Engineer: The target is an integrase core domain-containing protein from Streptomyces, possibly just one domain of it, and the binder is a nanobody.

Target sequence: MRERDITGVTRRKRRSLTRPAKKAVPAHDLIGRDFTAADPGLKLVGDITYIPTDKGWLYLATWLDLATREIVGYSMADHHRASLVVDALTMAAGRGRLQTGCIVHSDRGAEYTSDELRREISRLGLRQSMG

Starting nanobody: QVQLQESGGGLVQPGGSLRLSCAASGSISSINGLGWYRQAPGKQRELVAAIIIGDIKYYADSVKGRFTISRDNAKNTVYLQMNSLKPEDTAVYYCTAFFRGPTGEYWGQGTQVTVSS

Predicted complex (target, then binder):
Amino acid sequence: MRERDITGVTRRKRRSLTRPAKKAVPAHDLIGRDFTAADPGLKLVGDITYIPTDKGWLYLATWLDLATREIVGYSMADHHRASLVVDALTMAAGRGRLQTGCIVHSDRGAEYTSDELRREISRLGLRQSMG
Amino acid sequence: QVQLQESGGGLVQPGGSLRLSCAASGSISSINGLGWYRQAPGKQRELVAAIIIGDIKYYADSVKGRFTISRDNAKNTVYLQMNSLKPEDTAVYYCTAFFRGPTGEYWGQGTQVTVSS
């Protein structure tokens, strides 16, 4: 049986006795409305494009270099879990597009406030910024 | 808010070429990208090609090397050059817009492409 009929019609929301997921602590805004950069690999802006299809959403995460205005990493998937934005960032790193201390800026979306992204940013020696 | 108008469809023999156009108007400054879906009878919609901010281009495997997407920002128009057309490319082709975050669906009315001898 397809899950949609069961999920969409009969589910009753129950209060869990476990605490809700911890509220993510947003990173400080390191950009201060300055969306310019002197050199490539110093500041990136993350964005997620939502693509509607008959089967649901297709998601494209991108990291834009603010000096070159080029997308230096991207990832496409049928989910918008944190790995989507992490895979895009890992692509930019693997292509040699990031300097140490590069600022990676985004909104406060759940994909960007995840522990997975924070760990990858730290591992790559980058600085997280949120607006 | 965003209006999309496709044109350029038609009937063509196998191996032929067509160029589709999609003119965008309205609140176009919020668009992260434009693209083309196709839907053949009895099949699900397939993302064929997309052009995203920073000129990131996507092509479905079934059309790579045969289709080329491009954009004229001055005219707010996206083109799909379709070469070496095959009968399996027969479908209604829809222009669509892609946005940051979840938004409603924005589709044109579609243009029929038929590849038949």
């Amino acid at each position: 049986m397809r899950e949609r009929d069961i999920t969409g019609v009969t589910r009753r929301k129950r209060r869990s006795l476990t605490r809700p997921a911890k509220k993510a602590v947003p990173a400080h805004d390191l950009i201060g409305r300055d969306f310019t950069a002197a050199d490539p690999g110093l500041k990136l802006v993350g964005d997620i494009t939502y693509i509607p299809t008959d089967k649901g959403w297709l998601y494209l995460a991108t990291w834009l270099d603010l000096a070159t205005r080029e997308i230096v990493g991207y990832s496409m998937a049928d989910h918008h879990r944190a790995s989507l934005v992490v895979d895009a960032l890992t692509m930019a790193a693997g292509r040699g597009r990031l300097q140490t201390g590069c600022i990676v800026h985004s909104d406060r979306g759940a994909e960007y406030t995840s522990d997975e992204l924070r760990r990858e940013i730290s591992r790559l020696g980058l600085r997280q910024s949120m607006g | 808010q965003v209006q999309l108008q496709e044109s350029g469809g038609g009937l063509v023999q196998p191996g032929g070429s067509l160029r589709l156009s999609c003119a965008a108007s309205g609140s176009i400054s919020s668009i992260n990208g434009l693209g083309w879906y196709r839907q053949a009878p009895g099949k699900q919609r397939e993302l064929v090609a997309a052009i995203i901010i920073g000129d990131i281009k996507y092509y479905a495997d079934s059309v790579k090397g045969r289709f080329t997407i491009s954009r004229d920002n001055a005219k707010n128009t996206v083109y799909l050059q379709m070469n070496s057309l095959k009968p399996e490319d027969t479908a209604v082709y829809y222009c669509t817009a892609f946005f940051r975050g979840p938004t409603g669906e924005y589709w044109g009315q579609g243009t029929q492409v038929t590849v038949s001898s």

How does the starting design sit?

Analyst: All structures and binding effects here are computed, not measured. Numbering runs sequentially along each chain, with no antibody scheme.

The nanobody lies along the target strand from D47 to P52. In CDR3, R100 forms a salt bridge with target D47, and G101 makes a backbone-to-backbone hydrogen bond with target I48. Binder P102, F98 and E105 rest against target Y50, I51 and P52, respectively. N32 in CDR1 hydrogen-bonds to target D47 and T49, and framework Y37 to the backbone of target P52. In CDR2, I52, I53 and I56 meet target L60, I71 and Y74.

Engineer: What is the expected affinity change for I56V?

Analyst: None to speak of. The pose adjusts, and the shorter CDR2 side chain keeps target Y74 while taking over target I71 from binder I53. CDR3 also gains contacts with target D107 and W57, without net benefit. The starting nanobody remains the working design.

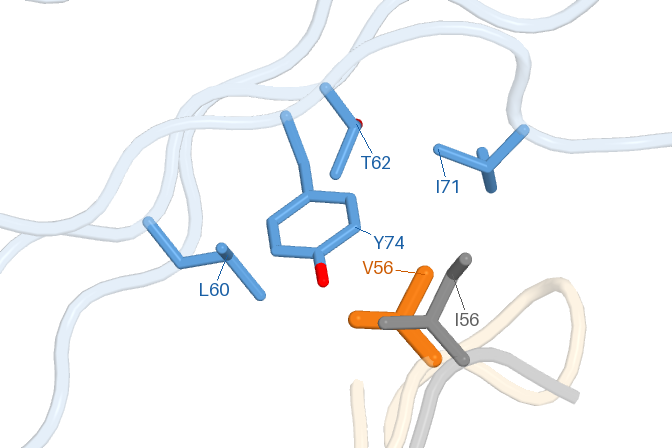
I56V, with the old side chain gray, the new one orange, and target L60, T62, I71 and Y74 blue. Dashes in these pictures mark polar contacts in a single prediction; the discussion ignores those that don't recur across predictions.

Engineer: Does F98D/F99Y/T103I reduce binding?

Analyst: Yes, predicted binding drops, and no reliable pose emerges. Of these CDR3 residues, F98 lies against target I51, F99 only grazes the strand, and T103 has no lasting contact. A charge beside hydrophobic I51 may be costly, though that edit is not isolated.

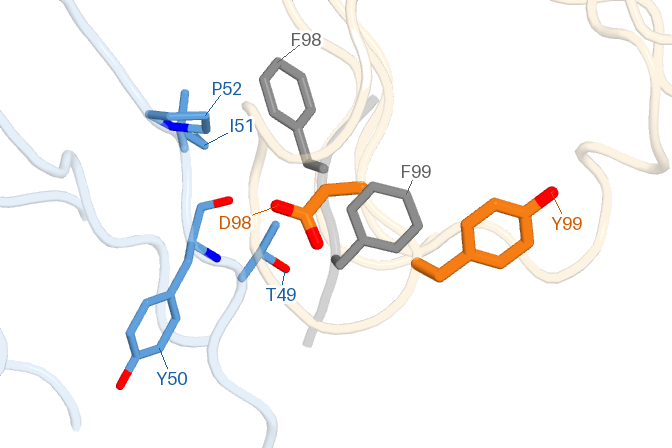
F98D and F99Y laid onto the earlier pose, beside target T49, Y50, I51 and P52.

Engineer: Does F99V leave binding unchanged?

Analyst: Yes, essentially unchanged in the prediction, so it is not kept. Valine just brushes target T49. The binder shifts, gaining contacts with target I51, T53 and L60 and losing its R100 salt bridge. Neither the ring nor that bridge appears essential.

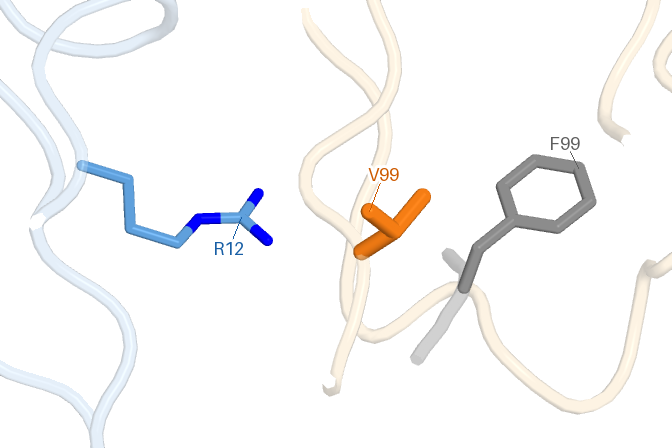
F99V, shown with target R12.

Engineer: Characterise the effect of I52V/F98H/G101V.

Analyst: Unfavourable: modelled binding suffers, and the placement is uncertain. The edits shorten the side chain on target L60, put a more polar ring by target I51, and add bulk where the binder's backbone meets target I48. Any could contribute.

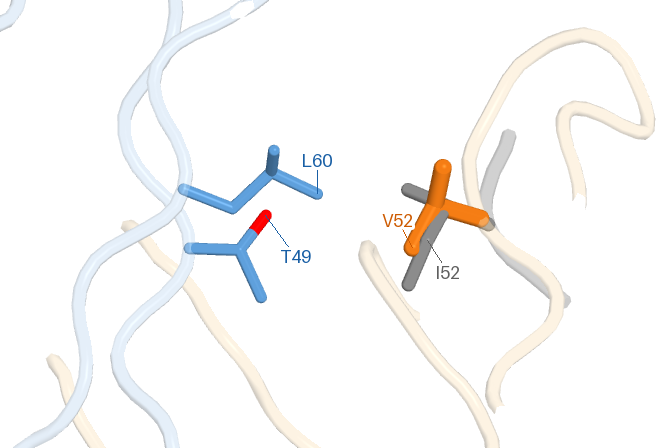
I52V laid onto the earlier pose, near target T49 and L60.

Engineer: Explain what G101P/T103R does to binding.

Analyst: It is predicted to impair binding, leaving no dependable pose. Proline lacks an amide hydrogen and restricts the backbone, so it may disrupt the pairing with target I48. The arginine's share is unknown.

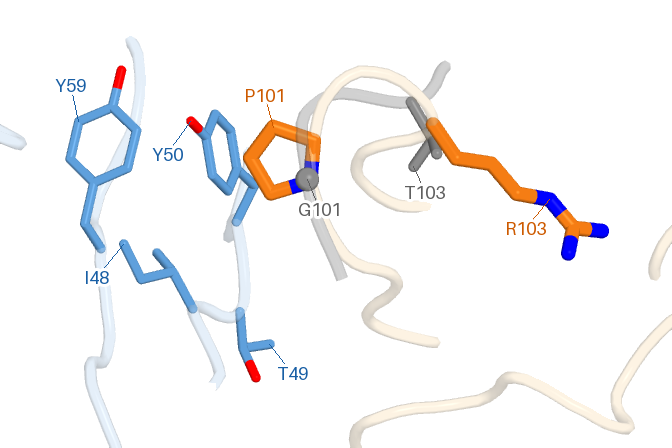
G101P/T103R overlaid on the earlier pose, with target I48, T49, Y50 and Y59.

Engineer: What affinity change is expected for N32Q/F98H?

Analyst: A decrease, with no trustworthy structure to inspect. Glutamine may be too long to reproduce asparagine's hydrogen bonds to target D47 and T49, and histidine offers target I51 a less hydrophobic partner.

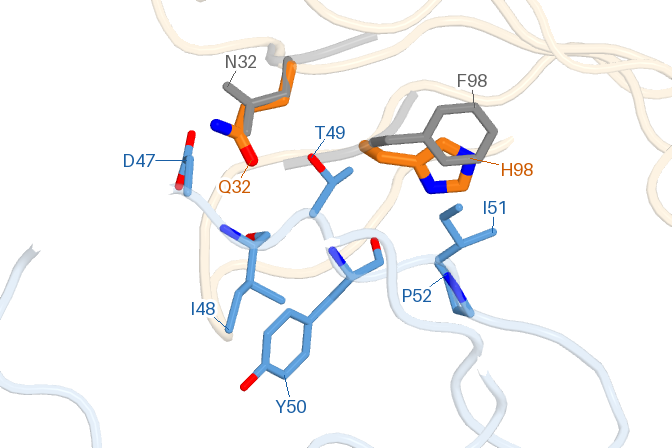
N32Q/F98H overlaid on the earlier pose, along target D47 to P52.

Engineer: Does I52N/G101Q reduce binding?

Analyst: Yes, it lowers predicted binding, and the new contacts cannot be assigned. A polar amide plausibly suits target L60 poorly, while glutamine may crowd the backbone pairing with target I48.

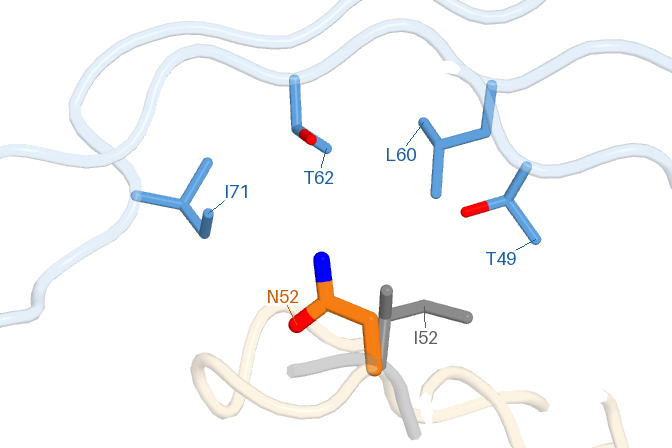
I52N placed on the earlier pose, with target T49, L60, T62 and I71.

Engineer: Does F99V/R100Y/G101T leave binding unchanged?

Analyst: No, computed binding goes down and the pose is unresolved. F99V alone is tolerated, which points toward the other edits: one removes the charge facing target D47, and the other replaces the glycine at target I48.

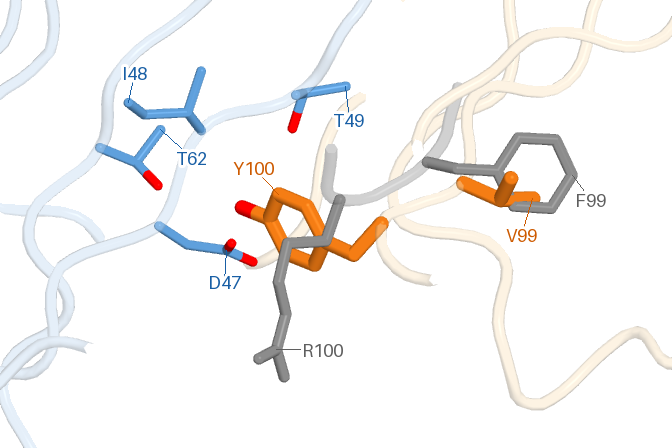
F99V and R100Y placed on the earlier pose, with target D47, I48, T49 and T62.

Engineer: Characterise the effect of I52A/G54L/G101Q.

Analyst: Unfavourable: predicted binding suffers, and the candidate has no convincing placement. Alanine may fall short of target L60, leucine adds bulk where glycine skims target I71, and binder G101 is again replaced. The working design is still the starting one.

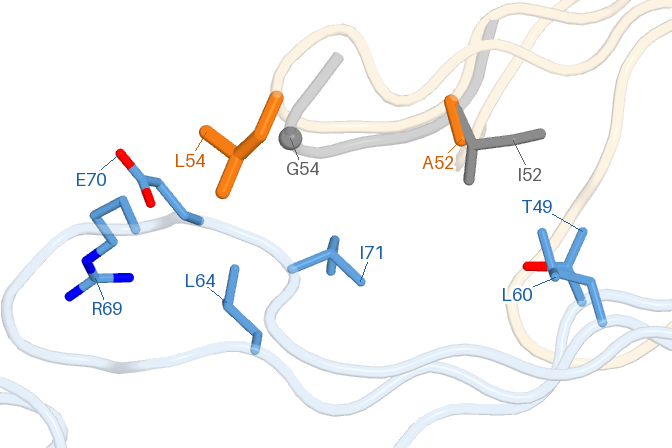
I52A and G54L laid onto the earlier pose, with target residues including T49, L60 and I71.

Engineer: Explain what I52F/F98Y does to binding.

Analyst: It greatly enhances predicted binding. The pose shifts, and where isoleucine meets only target L60, binder F52 spans target T49, I51, L60 and M76. Binder Y98 keeps target I51 and adds target P52. The rings seem to cover this largely hydrophobic surface more fully, though neither edit can take sole credit. Both enter the working design.

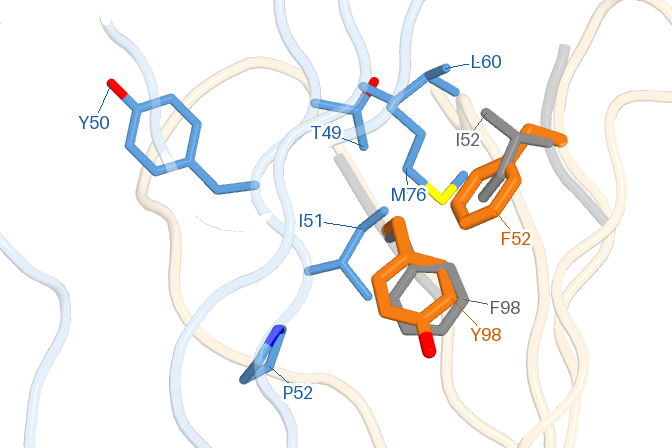
I52F/F98Y with the old binder laid onto the new pose, beside target T49 to P52, L60 and M76.

Engineer: What is the expected affinity change on adding I56L?

Analyst: A decrease, so I56 stays. Leucine touches target L60 and Y74, as isoleucine now does, but the binder moves and its Y58 loses target L58 and M76. Since valine is tolerated in the starting design, branching near the backbone may help seat CDR2.

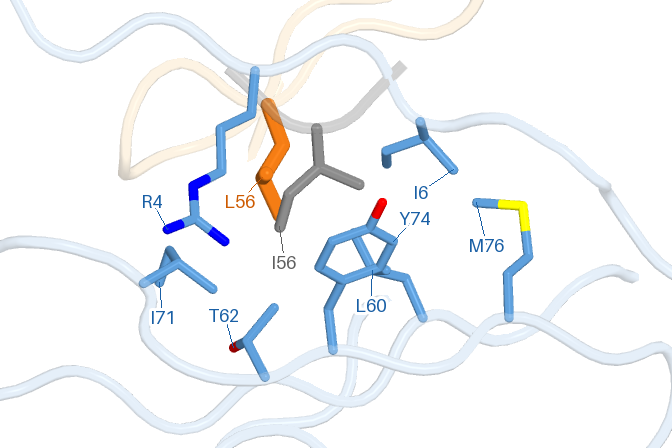
I56L among target residues including L60, Y74 and M76.

Engineer: Does G104K reduce binding?

Analyst: No, modelled binding holds. Neither residue at this CDR3 position steadily touches the target, and binder Y58 loses target M76 at no evident cost. The edit is not carried forward.

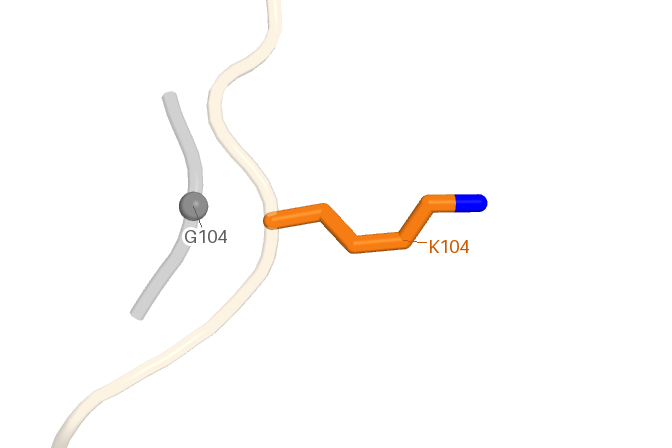
G104K with the old binder laid onto the new pose and no target residue close enough to draw.

Engineer: Does P102E leave binding unchanged?

Analyst: No, predicted binding goes up. Proline rests on target Y50, whereas glutamate only grazes it, but in the shifted pose binder T103 settles against target Y50 and W57. Removing proline may free CDR3 to fit better, as no salt bridge appears to explain the gain. P102E joins the working design.

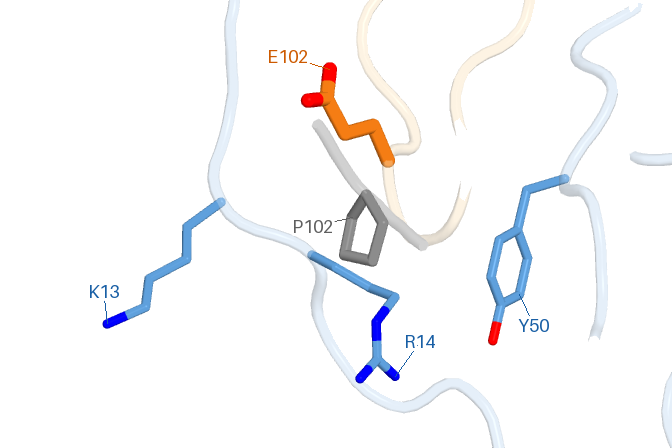
P102E, shown with target K13, R14 and Y50.

Engineer: Characterise the effect of N32S/T103P/E105M.

Analyst: Favourable: computed binding improves. Serine keeps the hydrogen bond to target T49 but drops the one to D47. Proline retains target Y50 without W57, and methionine replaces glutamate against target P52, perhaps suiting that nonpolar ring better. As the pose moves, binder Y98 gains target T49, and framework E46 meets target D54 despite their like charges. These mixed changes single out no cause, and all three edits are kept.

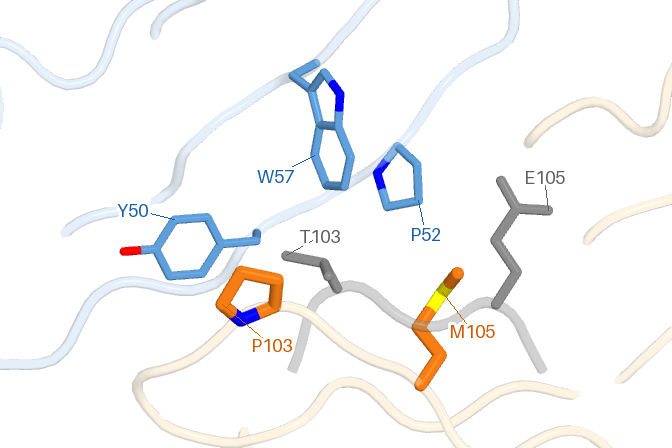
T103P and E105M beside target Y50, P52 and W57.

Engineer: Explain what S32R/G54Y does to binding.

Analyst: It severely impairs predicted binding, with no reliable pose, and is set aside. Arginine may not fit where serine bonds to target T49, and tyrosine may crowd CDR2 near target I71.

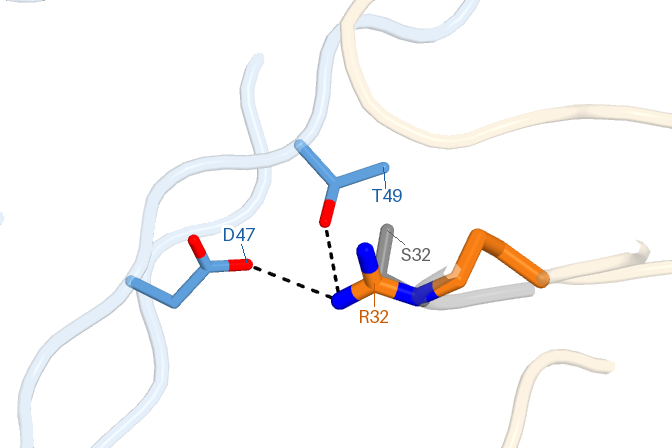
S32R beside target D47 and T49.

Engineer: What affinity change is expected for Y98Q/G101R?

Analyst: A large decrease. Glutamine trades the ring's packing against target T49 and I51 for a hydrogen bond to the backbone of Y50. Arginine merely brushes target D47, losing glycine's backbone hydrogen bonds to D47 and I48. Binder S32 and F52 also lose target T49, and binder P103 loses target Y50, suggesting a loosening along the strand.

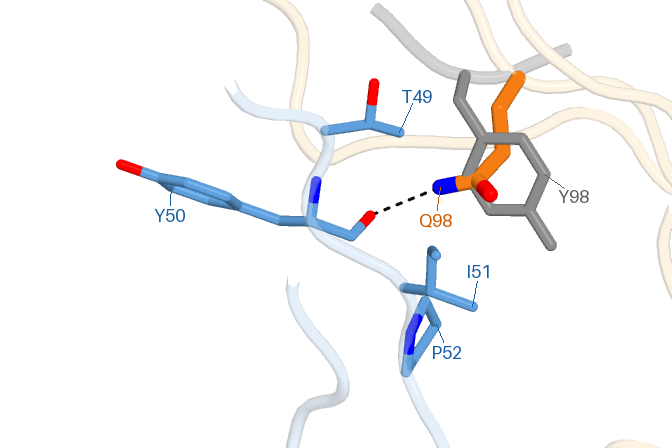
Y98Q beside target T49, Y50, I51 and P52.

Engineer: Which design is best overall?

Analyst: The one carrying N32S/I52F/F98Y/P102E/T103P/E105M. It has a confidently modelled interface and is predicted to bind far better than the start.

Final sequence: QVQLQESGGGLVQPGGSLRLSCAASGSISSISGLGWYRQAPGKQRELVAAIFIGDIKYYADSVKGRFTISRDNAKNTVYLQMNSLKPEDTAVYYCTAYFRGEPGMYWGQGTQVTVSS

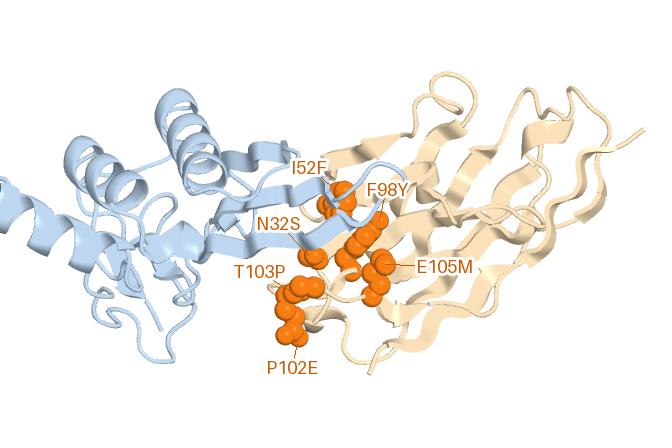
The final complex, with the target pale blue, the binder pale orange, and side chains that differ from the start as orange spheres.

Engineer: What does this target want from a binder?

Analyst: The predictions favour aromatic rings at binder positions 52 and 98, together covering target T49, I51, L60 and M76. They favour glycine at 101 for backbone pairing with target I48, and a small hydrogen-bonding residue at 32 for target T49. Around that core, binder I56 covers target L60 and Y74, P103 meets target Y50, and M105 and Y37 hold target P52. Binder position 102 does better with glutamate than proline, while 99 and 104 show some tolerance.

In the binder, they argue against leucine at 56, small or polar residues at 52, aspartate, histidine or glutamine at 98, bulk at 32 or 54, and replacing G101. Only the first of those warnings rests on an isolated edit; the others are inferred from combinations.